# Designing a minibinder against LmrA

LmrA is a helix-turn-helix transcriptional regulator from Bacillus subtilis. The site considered here lies near its N-terminus, on a cluster of short helices and the loops between them.

Target sequence: MSYGDSREKILSAATRLFQLQGYYGTGLNQIIKESGAPKGSLYYHFPGGKEQLAIEAVNEMKEYIRQKIADCMEACTDPAEGIQAFLKELSCQFSCTEDIEGLPVGLLAAETSLKSEPLREACHEAYKEWASVYEEKLRQTGCSESRAKEASTVVNAMIEGGILLSLTAKNSTPLLHISSCIPDLLKR

The starting design, a helical minibinder of 68 residues: HSQIVYDWGQAIFNLFEATSPERRAELKARMRALFAAASPEDRAVMERQVNEQIEDGGVDPAEYLALL

A model of the two together, with the target as the first chain:
């Protein structure tokens, strides 16, 4: 097994587990077991341990979700429709029999921001990058810079809140309610 | 990252997989040598790695204390 294969397997398993179980709910032994990588390879590839692994997992989630948002925004002329398309993709994860995947960093962010400055910073940068995708589209349609930043912050907050409520309800209704509010939010 | 820190991390997992007393003794001697050669900065990283494995159930605290 090459270094690249083992490292990628560990990071992929960590990314999936941190999204579902959070930072403190996920152990290194579970990550190794689910990765299929040799147990002796963990600290070889991640000498900074669980915190390094979580930072890299956040960066993986950041790019994955940024691309999803960008694709939805690009497919639509109207920013509201683009955001609604992304919300629809998120809502589909709660109606399928498949494992939930591709969630934002909310669980990690809530657990770690008061205890780990590097993880707080990584999560903050993820939210900033996602907001920038909304902001760019809004500015292209004539929205002022300050209004675009304001609306994008609210969208980020609504998505995280909608995911949390959908998890507790075991359905996507909260995300659908948020989606119905997006046009009015953006008119302001 | 220094080679000593990388070798230490590998040794942690090798020790817990080793079953023969002779192999375990060899690994413990290697771990002592790595720790003795490490800078104070590297030792802090190495101790953090062991402490994470103690919390995760991969390292017996008593065996680690006896090592040092």
């Amino acid at each position: 097994m090459s270094y690249g294969d083992s490292r990628e397997k560990i990071l992929s398993a960590a990314t999936r587990l941190f999204q579902l179980q959070g930072y403190y709910g996920t152990g290194l032994n579970q990550i190794i077991k689910e990765s299929g990588a040799p147990k002796g390879s963990l600290y070889y590839h991640f000498p900074g341990g669980k915190e390094q692994l979580a930072i890299e997992a956040v960066n993986e989630m950041k790019e994955y979700i940024r691309q999803k948002i960008a694709d939805c925004m690009e497919a639509c002329t109207d920013p509201a429709e683009g955001i609604q398309a992304f919300l629809k993709e998120l809502s589909c994860q709660f109606s399928c029999t498949e494992d939930i995947e591709g969630l934002p960093v909310g669980l990690l962010a809530a657990e770690t921001s008061l205890k780990s400055e590097p993880l707080r910073e990584a999560c903050h940068e993820a939210y900033k990058e996602w907001a920038s995708v909304y902001e760019e589209k809004l500015r292209q349609t004539g929205c002022s810079e300050s209004r675009a930043k304001e609306a994008s912050t609210v969208v980020n907050a609504m998505i995280e809140g909608g995911i949390l409520l959908s998890l507790t309800a075991k359905n996507s209704t909260p995300l659908l309610h948020i989606s119905s509010c997006i046009p009015d939010l953006l008119k302001r | 990252h220094s080679q000593i820190v990388y070798d230490w991390g590998q040794a942690i997992f090798n020790l817990f997989e080793a079953t023969s007393p002779e192999r375990r003794a060899e690994l413990k001697a290697r771990m002592r040598a790595l720790f003795a050669a490490a800078s104070p900065e590297d030792r802090a990283v190495m101790e953090r790695q062991v402490n994470e494995q103690i919390e995760d159930g991969g390292v017996d605290p008593a065996e680690y204390l006896a090592l040092l």

Every structure and binding outcome here is predicted by computation, and none is measured. Each round edits the parent, the best design so far, and is judged against it.

## The binder's first and third helices

What comes of isoleucine in place of Val5 and methionine in place of Tyr6? Predicted binding is unchanged, and the starting design remains the parent. Both edits keep hydrophobic side chains on the first helix, but the model cannot place either design reliably, so there are no contacts to compare.

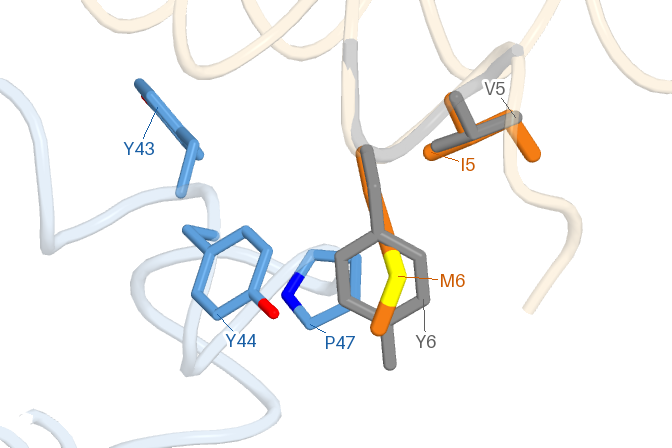
Isoleucine in place of Val5 and methionine in place of Tyr6, with old side chains gray, new ones orange, and target Tyr43, Tyr44 and Pro47 blue. Only one of the repeated predictions is pictured each time, with dashes for its possible hydrogen bonds; the discussion ignores those that don't recur across predictions.

How does the binder fare with leucine in place of Gln10 and glutamine in place of Arg48? It is about as likely to bind, by the model, so neither edit is kept. Where the parent has no settled pose, Leu10 on the first helix now rests against target Lys39 and Gly40, and Gln48 on the third hydrogen-bonds to the backbone of target Gly48. Plausible contacts alone do not make a better design.

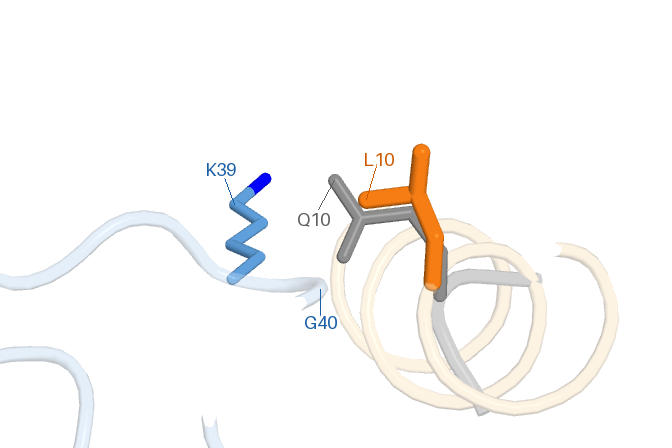
Leucine in place of Gln10 beside target Lys39 and Gly40, with the old binder laid onto the new pose.

What does phenylalanine in place of Gln49 do? It brings a large predicted gain, and this design becomes the parent. The binder now has a defined pose, with Phe49 on the third helix lying against target Tyr43. A nonpolar side chain probably suits that aromatic ring better than a polar amide does.

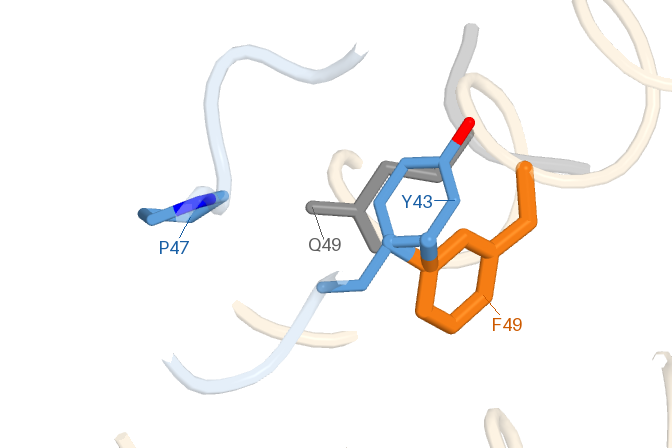
Phenylalanine in place of Gln49, with target Tyr43 and Pro47.

## The first helix and the N-terminus

Does tyrosine in place of Phe16 make a difference? Predicted binding stays level, and the parent stands. Either ring sits against target Asn29, and the added hydroxyl finds no hydrogen-bond partner on the target. Elsewhere, binder His1 trades its contact with target Pro47 for a backbone hydrogen bond to target Tyr44.

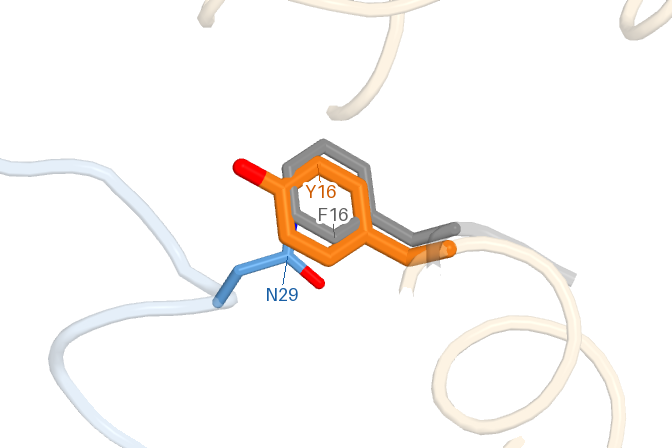
Tyrosine in place of Phe16, with target Asn29.

And asparagine in place of Tyr6? Predicted binding is reduced, so Tyr6 stays. Its ring spreads across target Gly40, Ser41 and Tyr44, and of these the shorter asparagine reaches only Gly40. Binder Val5 and Val45 also lose contacts. A new hydrogen bond to target Tyr3 and some fresh packing elsewhere apparently cannot replace the broad aromatic surface.

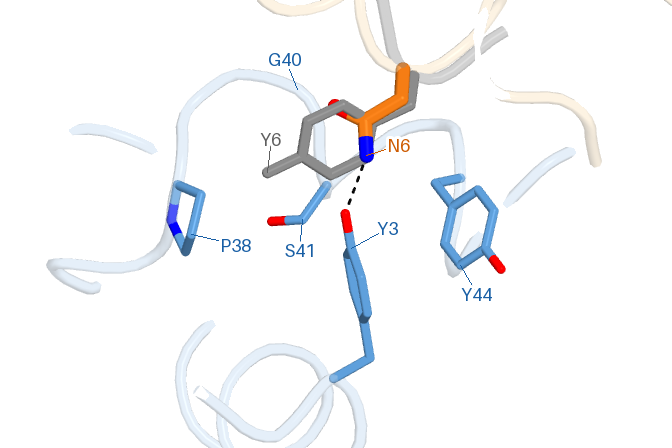
Asparagine in place of Tyr6, with target Tyr3, Gly40, Ser41 and Tyr44.

What about glycine in place of His1 together with tyrosine in place of Phe16? Predicted binding is improved, and both edits pass into the new parent. His1, in the terminal loop, leans on target Tyr44 and Pro47, whereas glycine only grazes Tyr44. Tyr16 keeps the contact with target Asn29. Since Tyr16 alone makes no difference, Gly1 seems to matter, by itself or in combination, though the contacts do not explain why.

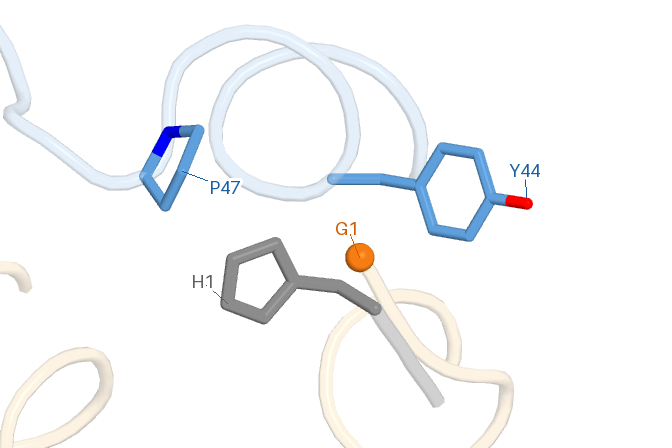
Glycine in place of His1, with target Tyr44 and Pro47.

What happens with serine in place of Asn14? The model sees neither gain nor loss, and the edit is set aside. Asn14 hydrogen-bonds to target Lys39, which the shorter serine hardly reaches. That bond may be worth little, or new ones from binder Gly1 and Gln10 to the target backbone may compensate.

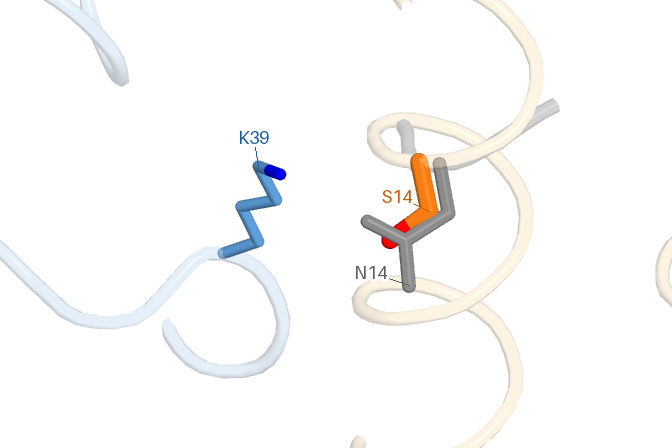
Serine in place of Asn14, with target Lys39.

## Around the target's Tyr43 and Asn29

How does leucine in place of Phe49 compare? Predicted binding is unchanged, and the parent keeps Phe49. Leucine meets target Tyr43 as phenylalanine does, which suggests that this contact does not need an aromatic ring on the binder's side.

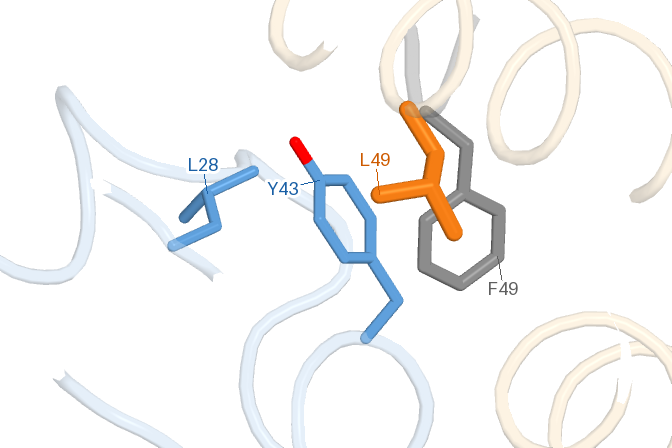
Leucine in place of Phe49, with target Leu28 and Tyr43.

What follows from glutamate in place of Tyr16 and alanine in place of Gln53? The result is a large predicted loss, and both edits are dropped. These positions approach target Asn29 from the first and third helices. Glu16 still touches it and adds a hydrogen bond, while Ala53 gives up the glutamine's hydrogen bond and makes no lasting contact with the target. Losing that bond, replacing a ring with a charge, or both could be responsible.

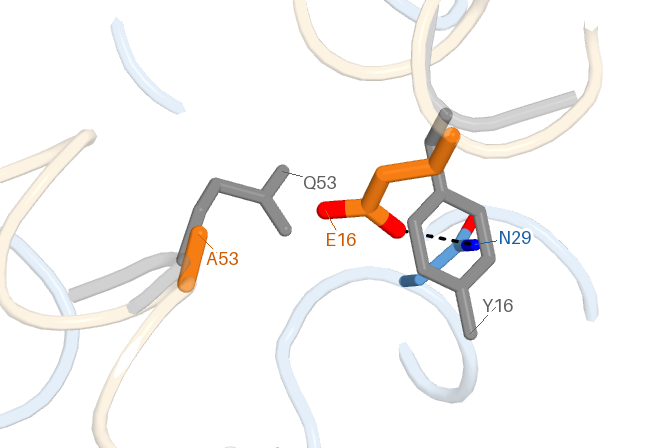
Glutamate in place of Tyr16 and alanine in place of Gln53, with target Asn29.

Where does valine in place of Phe49 leave the binder? It is less likely to bind, by the model, and the parent is retained. Valine still touches target Tyr43, but binder Val45 and Arg48 come away from that ring, while Phe13 moves onto it. Unlike leucine and phenylalanine, valine branches right beside the backbone, which may suit the helix or the local fit poorly.

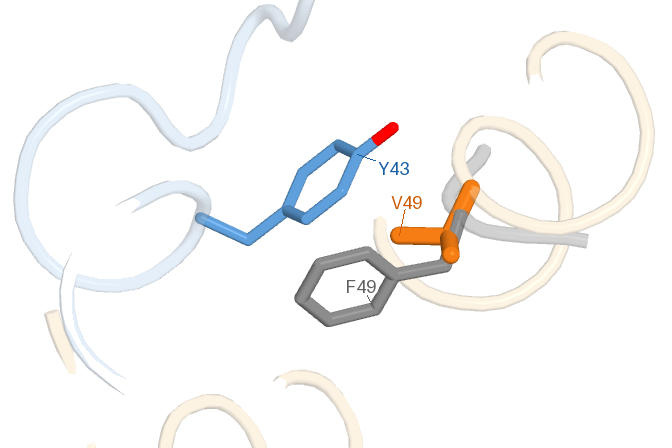
Valine in place of Phe49, with target Tyr43.

What is the effect of leucine in place of Gln53? Predicted binding is slightly reduced, so Gln53 remains. Leucine cannot hydrogen-bond to target Asn29 and settles instead against target Leu28, which binder Glu52 no longer touches. The new hydrophobic contact seems to repay most, but not all, of what is lost.

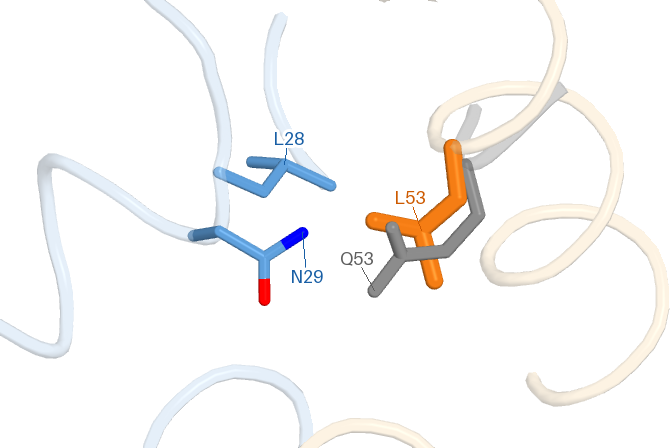
Leucine in place of Gln53, with target Leu28 and Asn29.

## Across the target's Lys39 and Tyr43

How do glutamate in place of Asn14 and methionine in place of Glu52 turn out? Predicted binding is greatly reduced, and neither edit goes forward. Glu14 loses the hydrogen bond to target Lys39 and only brushes it. Met52 preserves the packing against target Leu28, Gly49 and Lys50, but lacks the carboxylate that hydrogen-bonds to target Tyr43 and the Lys50 backbone. Since position 14 tolerates serine, the loss of Glu52 is the likelier cause, although neither edit is tested alone.

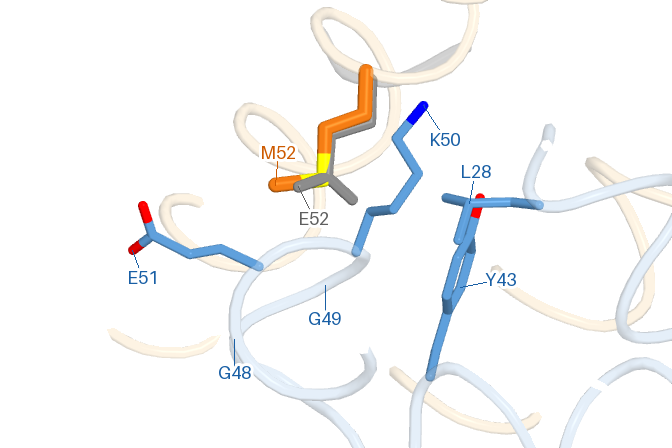
Methionine in place of Glu52, with target Leu28, Tyr43, Gly49 and Lys50.

What of asparagine in place of Phe13 with aspartate in place of Asn14? Predicted binding holds steady, and the parent stays as it is. Phe13 spans target Leu28, Asn29, Ile32, Lys39 and Leu42. Asparagine keeps the packing against Ile32 and Lys39 and hydrogen-bonds to Asn29, while Asp14 turns the hydrogen bond with Lys39 into a salt bridge. These polar gains may offset the smaller hydrophobic footprint.

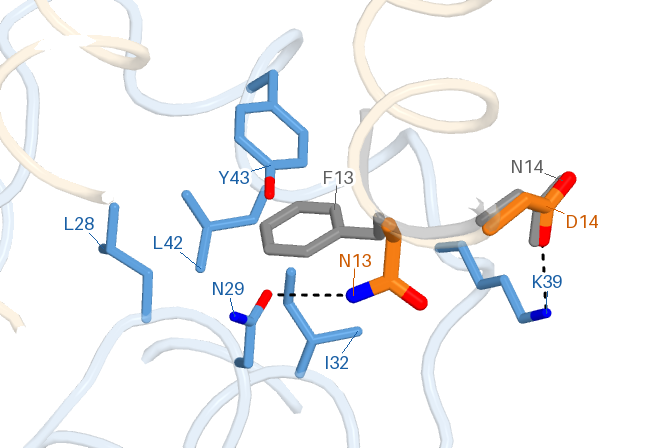
Asparagine in place of Phe13 and aspartate in place of Asn14, with target Leu28, Asn29, Ile32, Lys39 and Leu42.

What does alanine in place of Phe49 bring? The binder is far more likely to bind, by the model, and the edit is kept. Alanine's methyl group still reaches target Tyr43, and binder Phe13 gains a contact with that ring as Arg48 loses one. The same exchange occurs with valine, so it cannot explain the gain alone. One reading is that a small, nonpolar, helix-favoring residue lets the binder seat closely, without glutamine's polarity, valine's branching or the bulk of leucine and phenylalanine.

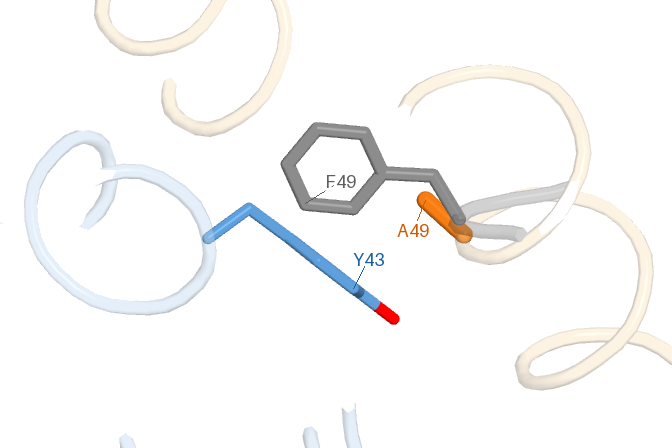
Alanine in place of Phe49, with target Tyr43.

## The interface as a whole

The best design overall carries glycine in place of His1, tyrosine in place of Phe16 and alanine in place of Gln49. Its predicted binding is greatly improved over the start, and the model is confident of its interface.

Its sequence: GSQIVYDWGQAIFNLYEATSPERRAELKARMRALFAAASPEDRAVMERAVNEQIEDGGVDPAEYLALL

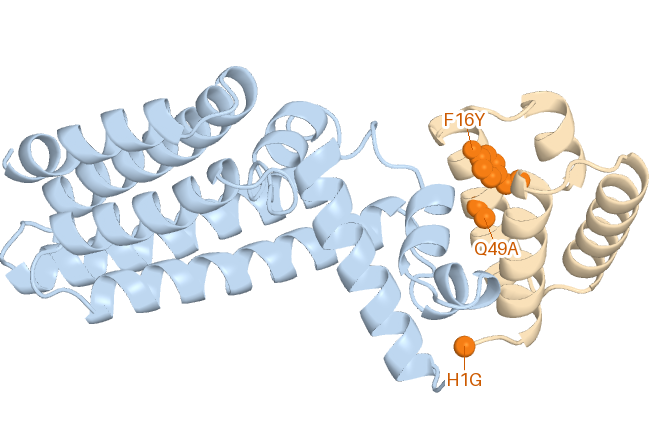
The whole final complex, with the target pale blue, the binder pale orange, and side chains that differ from the start as orange spheres.

What does LmrA want from a binder? The predictions favor two helices gathered around target Tyr43, with binder Val5, Phe13, Val45 and Ala49 against its ring. Position 49 does best with alanine, while leucine and phenylalanine are workable. On the first helix, the model prefers a broad ring at position 6, over target Gly40, Ser41 and Tyr44, and accepts either phenylalanine or tyrosine at 16. Glycine is favored at position 1, at least alongside Tyr16.

Polar contacts surround this core. Binder Glu52 hydrogen-bonds to target Tyr43 and the Lys50 backbone, and binder Gln53 to target Asn29, and both appear worth keeping. Binder Glu17 and Asp56 form salt bridges with target Lys39 and Lys50 respectively, though no round tests them. Position 14 is more forgiving, accepting serine alone or aspartate paired with Asn13.

The predictions argue against glutamine or valine at 49, asparagine at 6 and, mildly, leucine at 53. They strongly disfavor Glu16 combined with Ala53, and Glu14 combined with Met52, both of which remove hydrogen bonds between the third helix and the target.